Single substitutions in a minibinder against a HalOD1 domain

A leucine projecting from a helix lies amid the site considered here, on the HalOD1 output domain-containing protein from Natronomonas. Aspartates and further hydrophobic residues surround it, and a β-strand runs alongside. The binder is an 80-residue minibinder. None of the designs has been made or assayed; all structures and effects on binding are predictions.

Target sequence: MGDSVLTRSGGTDSLTTSLILEIAEEEGVDPIELSPPLNTVIDLDGLKALFCDSKDGFVRVEFTYAGHLITIEGDENVHIEVA

Starting binder: SLDDYVEFPVTYADGTERFLRIYNPRIDLTIVMPVPPADRAAVEDQVRRVRALGRYDVDIEEVGPDGRTLRLTFRPRPPQ

In the starting complex, the binder's third strand pairs with the target strand through backbone hydrogen bonds from Thr30 and Val32 to target Glu62 and Arg60. Binder Leu20 rests on target Ile42, Gly46 and Leu47, and binder Val10 and Tyr12 cover target Leu50. Each variant carries one substitution in the binder and is compared with the template, the best design up to that point.

Tyr12→Lys alters a first-strand residue that lies against target Ala49, Leu50 and Ser54 and hydrogen bonds to the Leu50 backbone. By the model's reckoning, the variant is about as good a binder as the template, which is retained. The lysine contacts target Asp53 instead, and binder Ala13 forms a backbone hydrogen bond with that aspartate. These gains may offset the lost aromatic packing.

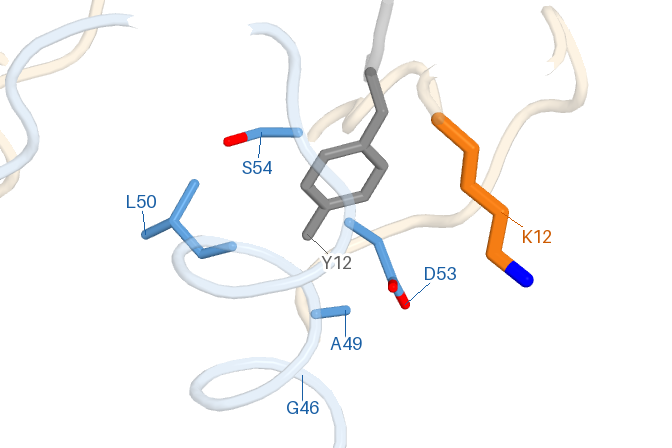
Tyr12→Lys beside target Ala49, Leu50, Asp53 and Ser54, with the old side chain in gray, the new one in orange and target residues in blue. These views use one predicted model apiece and draw its polar contacts as dashes; the text counts only contacts that most of the models share.

Tyr12→Phe removes only the hydroxyl from the same tyrosine on target Leu50. The predicted interaction gains strength, and this variant becomes the template. Phe12 has no persistent target contact, and binder Val10 leaves Leu50. However, binder Arg18 now hydrogen bonds to target Ser54 and the Asp53 backbone, and binder Asn24 pairs with the backbone of target Val41. The benefit seems to come from a resettling of the binder rather than from the ring itself.

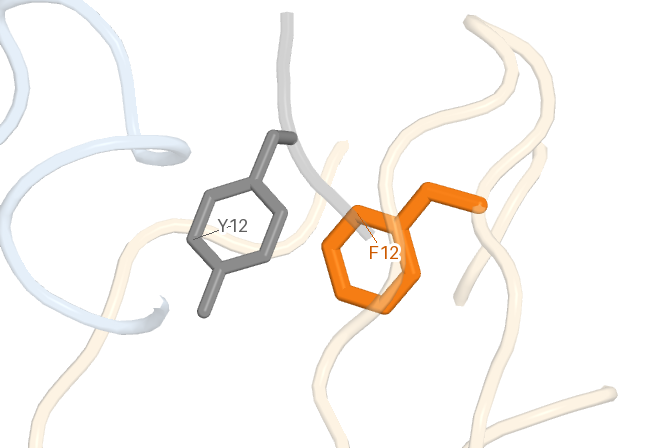
Tyr12→Phe, with the old binder laid onto the new pose and no target residue close enough to draw.

Ile22→Pro changes a second-strand residue that only grazes target Val41. The variant should bind about as avidly as the template and is not kept. Proline makes the same marginal contact. Binder Leu20 gains contact with target Asp43, Leu50 and Val61, perhaps compensating for the departure of binder Arg18 from target Asp53 and Ser54.

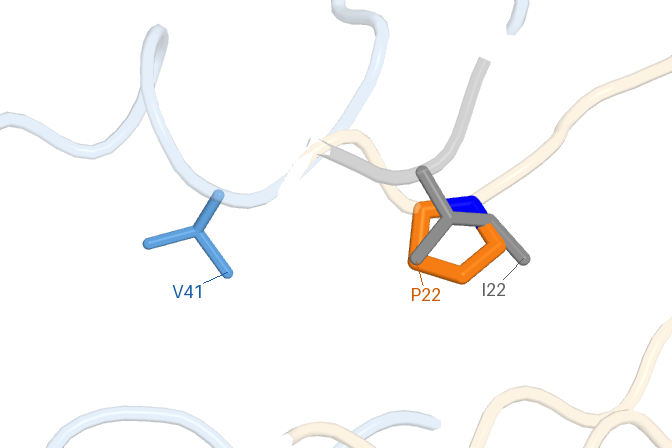
Ile22→Pro next to target Val41.

Tyr23→Leu replaces a loop residue that lies along target Asn39 through Asp43 and makes a backbone hydrogen bond with Val41. The computed effect on binding is negligible, and Tyr23 stays. Leucine preserves the hydrogen bond and all the packing except that on Asn39, suggesting that an aromatic ring is dispensable here.

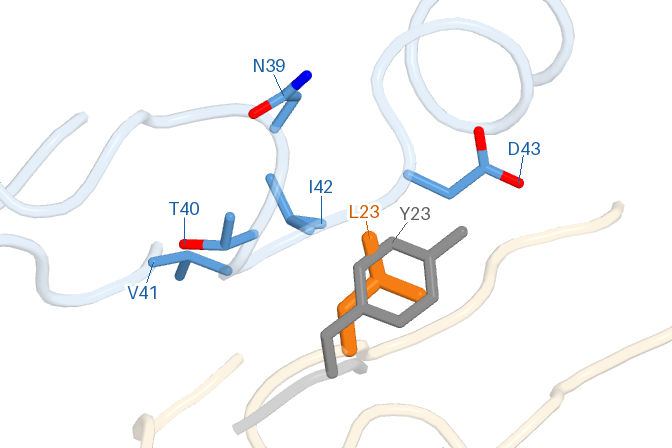
Tyr23→Leu along target Asn39 through Asp43.

Arg18→Leu affects the second strand, where arginine packs against target Leu50 and Asp53 and hydrogen bonds to Ser54 and the Asp53 backbone. Following this substitution, the binder is predicted to bind far less tightly, so the template stands. Leucine retains only the Leu50 contact, while binder Phe12 meets target Lys55. A purely hydrophobic side chain probably suits this polar helix end poorly, although lost hydrogen bonds cannot be the whole explanation, since Ile22→Pro loses them too.

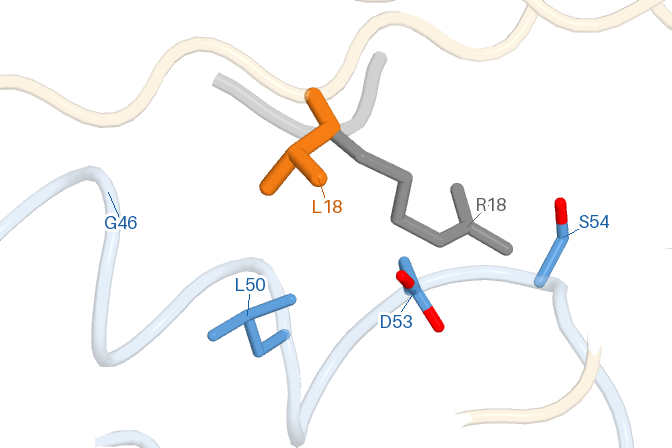
Arg18→Leu near target Gly46, Leu50, Asp53 and Ser54.

Ile31→Tyr enlarges a third-strand side chain that rests on target Leu50. The modelled binder now binds less readily, and the substitution is dropped. Tyrosine reaches target Val61 as well as Leu50, and binder Met33 meets target Val59, but binder Arg18 loses its hold on target Asp53 and Ser54. The ring may be too bulky to sit between the target's helix and strand without disturbing the fit.

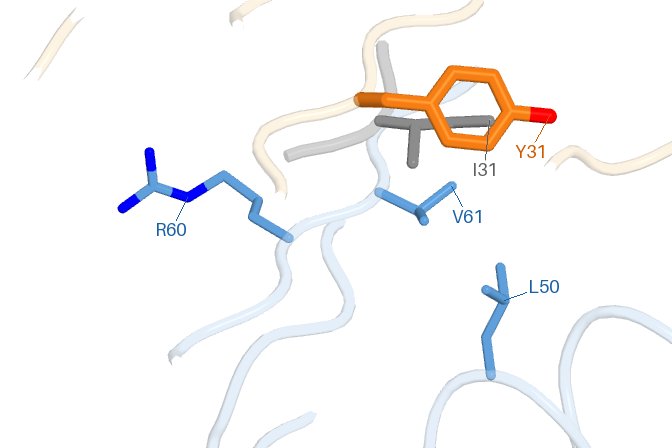
Ile31→Tyr among target Leu50, Arg60 and Val61.

Val32→Pro changes the adjacent residue, which contacts target Phe58 and Arg60 and pairs with the Arg60 backbone. The model rates the variant a far weaker binder than the template, and it is discarded. No reliable bound arrangement emerges, so new contacts cannot be assigned. Proline lacks an amide hydrogen and restricts the backbone, which likely disrupts the pairing of the two strands.

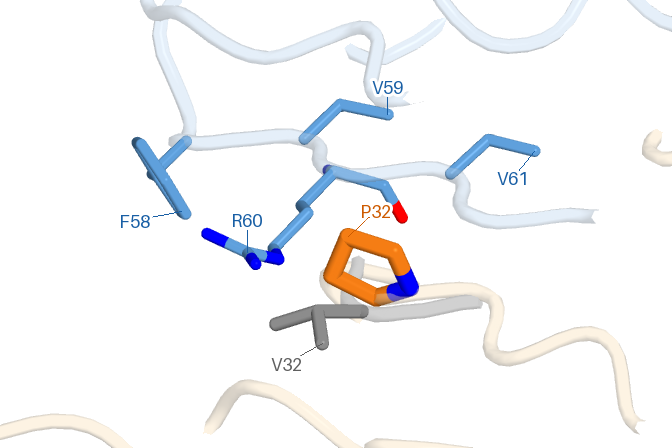
Val32→Pro, with the variant laid onto the earlier design's pose beside target Phe58 through Val61.

Ile31→Val shortens the residue on target Leu50 by one carbon. The computed interaction roughly keeps the strength of the template, which is unchanged. Valine contacts target Val61 instead, while binder Leu20 takes up Leu50 and binder Leu29 meets target Phe63. Neighbors can apparently make up for a smaller side chain here more easily than they can accommodate tyrosine.

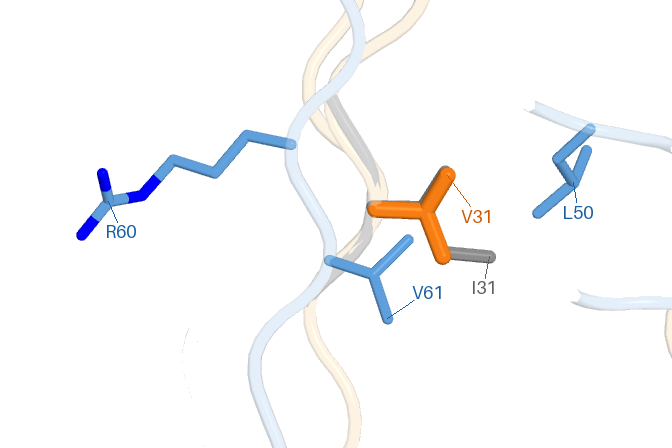
Ile31→Val among target Leu50, Arg60 and Val61.

Thr16→Val exchanges a hydroxyl for a methyl at a second-strand position touching target Asp53. The variant is expected to bind about as avidly as the template and is set aside. Valine has no lasting target contact, and binder Arg18 releases target Asp53 and Ser54. New packing of binder Val10 on target Leu50 and binder Ile22 on target Ile42 may balance these losses.

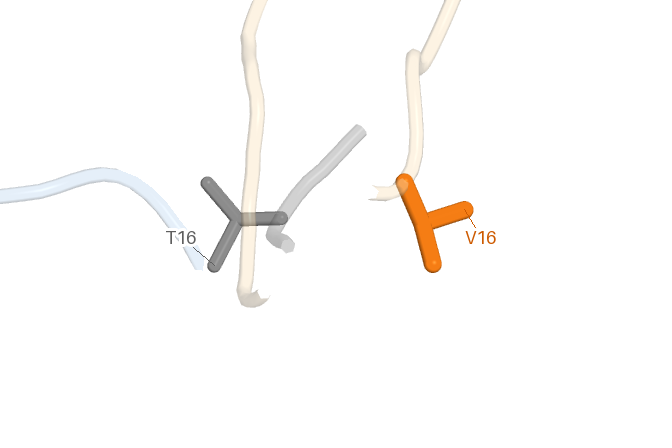
Thr16→Val, with the old binder laid onto the new pose and no target residue within drawing range.

Arg21→Met removes the charge from a second-strand residue that packs on target Asp43 and pairs with its backbone. It is predicted to have little effect and is not carried forward. Methionine keeps the packing but not the hydrogen bond. Binder Tyr23 also loses contact with target Val41, and binder Arg18 loses its bond to target Ser54. The contacts do not explain why these losses cost so little.

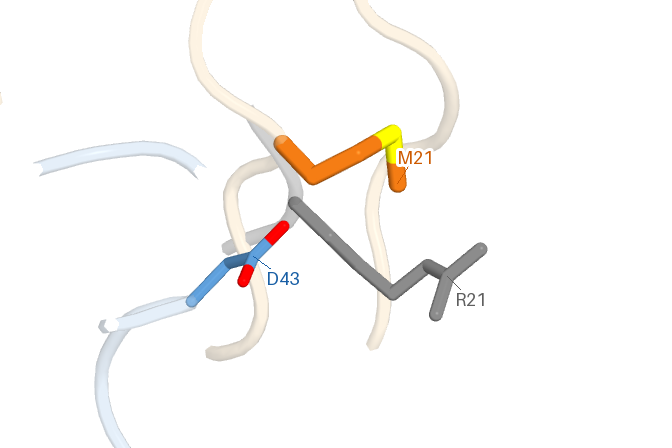
Arg21→Met beside target Asp43.

Arg21→Asn places a short polar side chain at the same position against target Asp43. Following this substitution, predicted binding is about as tight as before, and Arg21 remains. Asparagine packs on Asp43 and hydrogen bonds to it, though the backbone pairing is gone. Binder Met33 gains contact with target Leu50, while binder Arg18 loses its Asp53 packing and Ser54 bond on the target. Together, the two variants suggest that position 21 does not require a positive charge.

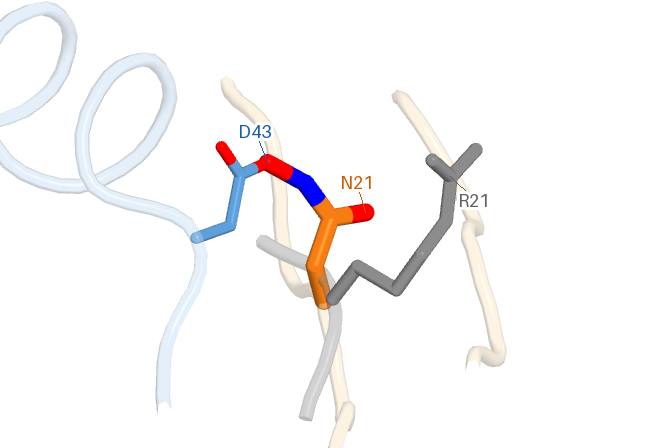
Arg21→Asn beside target Asp43.

Asp14→Asn neutralizes a loop residue with no consistent target contact. The modelled binder binds much as before, so the template is retained. Asparagine just brushes target Asp56, and binder Arg18 lets go of target Asp53. The position is probably too peripheral for its charge to matter much.

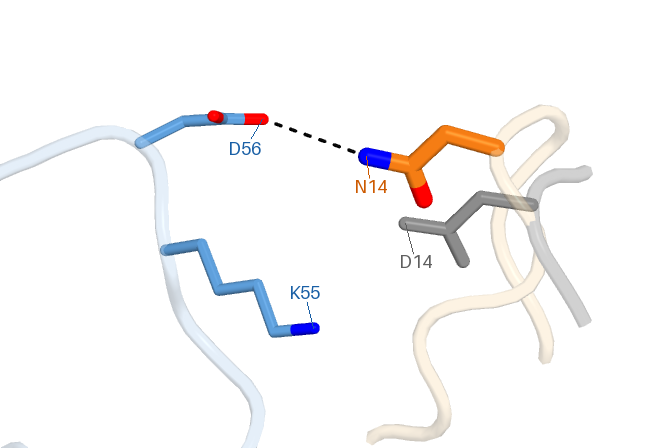
Asp14→Asn near target Lys55 and Asp56.

Tyr23→Phe takes the hydroxyl from the ring lying along target Asn39 through Asp43. By the model's reckoning, the variant roughly equals the template, which stays in place. Like leucine, phenylalanine loses target Asn39 but keeps the other packing and the Val41 backbone bond; binder Leu20 also gains target Leu50. The hydroxyl thus appears to contribute little.

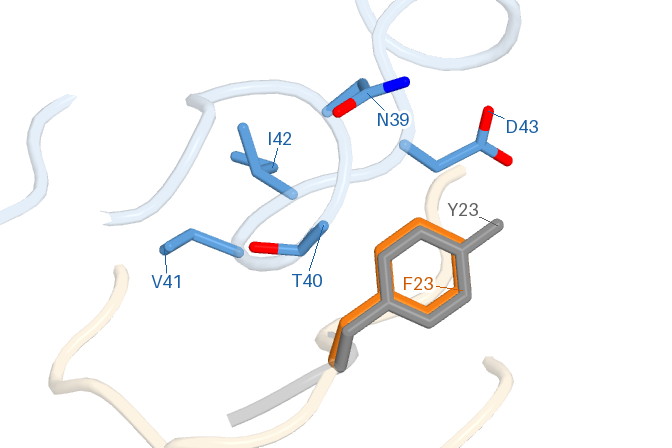
Tyr23→Phe along target Asn39 through Asp43.

Met33→Asn alters a third-strand residue in light contact with target Leu50, Phe58 and Val59. The predicted interaction loses strength against the template, and Met33 is kept. Asparagine still skims Phe58 and Val59 but no longer reaches Leu50. Binder Leu20 gains that contact, while binder Arg18 withdraws from target Asp53 and Ser54. A short polar amide is plausibly a poor match for these hydrophobic surroundings.

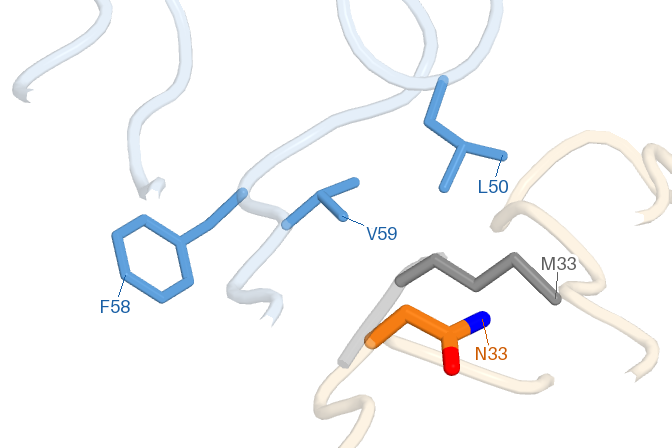
Met33→Asn near target Leu50, Phe58 and Val59.

Asn24→Asp adds a negative charge to a loop residue that packs on target Val41 and pairs with its backbone. The variant should bind more avidly and becomes the template, carrying Phe12 and Asp24. Aspartate makes the same contacts as asparagine, so these do not account for the gain. It may steady the binder's own loop, as aspartate often does in turns.

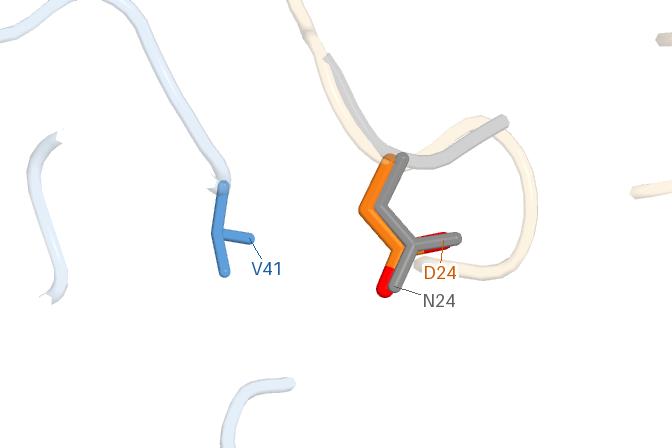
Asn24→Asp against target Val41.

Arg18→Gln substitutes a neutral polar residue for the arginine that engages target Leu50, Asp53 and Ser54. The computed effect is close to nil, and Arg18 stays. Glutamine keeps the Leu50 packing and the hydrogen bond to the Asp53 backbone, but not the bond to Ser54. Target Lys55 gains a salt bridge to binder Asp14 and contacts with binder Phe12 and Pro34. The contrast with leucine, though drawn across different templates, suggests that polarity matters more than charge here.

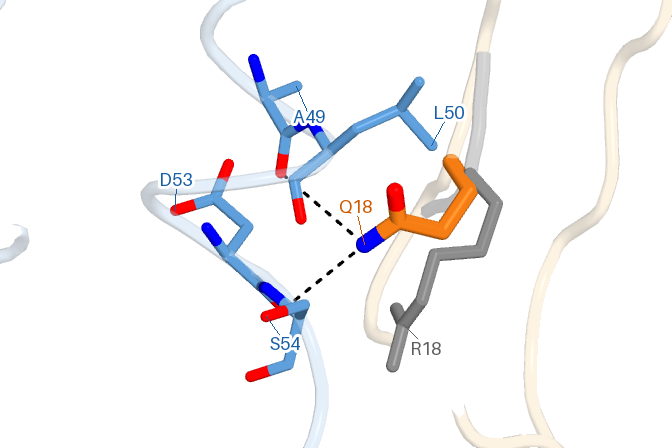
Arg18→Gln near target Ala49, Leu50, Asp53 and Ser54.

Ile27→Leu shifts the branch point of a loop side chain resting on target Val41 and Phe63. Following this substitution, the binder is expected to bind about as tightly as the template, which is retained. Leucine additionally reaches target Ile42, and binder Leu29 meets Phe63, but binder Asp28 loses its hydrogen bonds to target Thr64. Extra packing seems to be traded for backbone pairing.

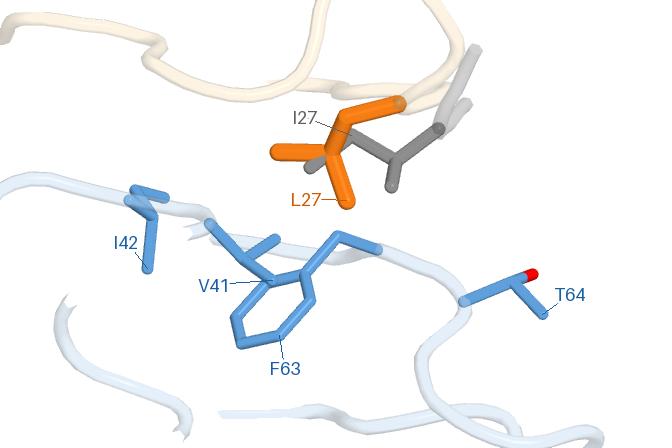
Ile27→Leu among target Val41, Ile42, Phe63 and Thr64.

Phe19→Arg introduces a positive charge at a second-strand position that lightly touches target Asp43, Gly46 and Leu50. The modelled binder now binds more readily, and Arg19 joins Phe12 and Asp24 in the template. Arginine only skirts Asp43 and Gly46, so direct contacts do not explain the improvement. General attraction to the acidic target, or removal of an underused hydrophobic ring, may contribute.

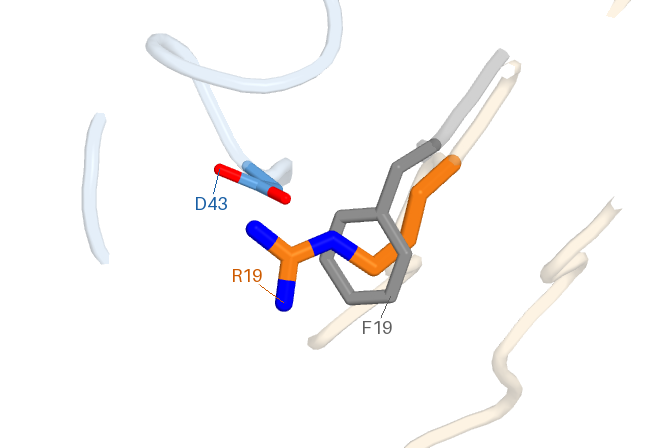
Phe19→Arg near target Asp43.

Pro34→Gly removes a third-strand ring that packs against target Ser54 and Gly57. The model rates the variant a weaker binder than the template, and Pro34 is kept. Glycine loses this packing and makes only glancing contact with target Phe58. Lost surface and added backbone flexibility probably both count against it.

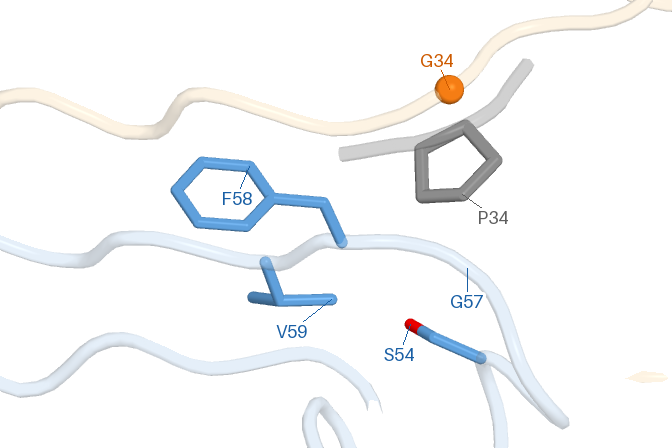
Pro34→Gly near target Ser54, Gly57, Phe58 and Val59.

The best design overall is Tyr12→Phe/Phe19→Arg/Asn24→Asp. It is predicted to bind far better than the starting binder, with a confidently modelled interface that includes a salt bridge between binder Arg21 and target Asp43.

Final binder: SLDDYVEFPVTFADGTERRLRIYDPRIDLTIVMPVPPADRAAVEDQVRRVRALGRYDVDIEEVGPDGRTLRLTFRPRPPQ

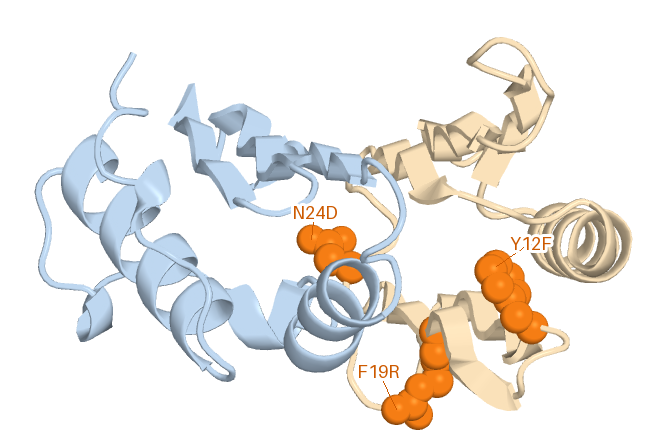
The whole final complex, with the target in pale blue, the binder in pale orange and the side chains that differ from the start as orange spheres.

Against this target, the predictions favor a binder that pairs its backbone with two stretches of the site. Binder Asp28, Thr30 and Val32 bond to target Thr64, Glu62 and Arg60, while binder Arg21, Tyr23 and Asp24 bond to target Asp43 and Val41. Between these stretches, aliphatic side chains cover the hydrophobic surface: binder Leu20 on target Ile42, Gly46 and Leu47, isoleucine or leucine at 27 on target Val41 and Phe63, and isoleucine or valine at 31 near target Leu50 and Val61. Position 18 favors a long polar side chain, arginine or glutamine, that can rest on target Leu50 and hydrogen bond near Asp53.

The predictions also prefer phenylalanine at binder position 12, arginine at 19 and aspartate at 24, although none gains a direct contact. Position 21 accepts arginine, methionine or asparagine, and position 23 accepts tyrosine, phenylalanine or leucine. The substitutions they disfavor most are proline at 32, within the paired strand, and leucine at 18, followed by a bulky tyrosine at 31, a polar asparagine in place of Met33 and glycine in place of Pro34.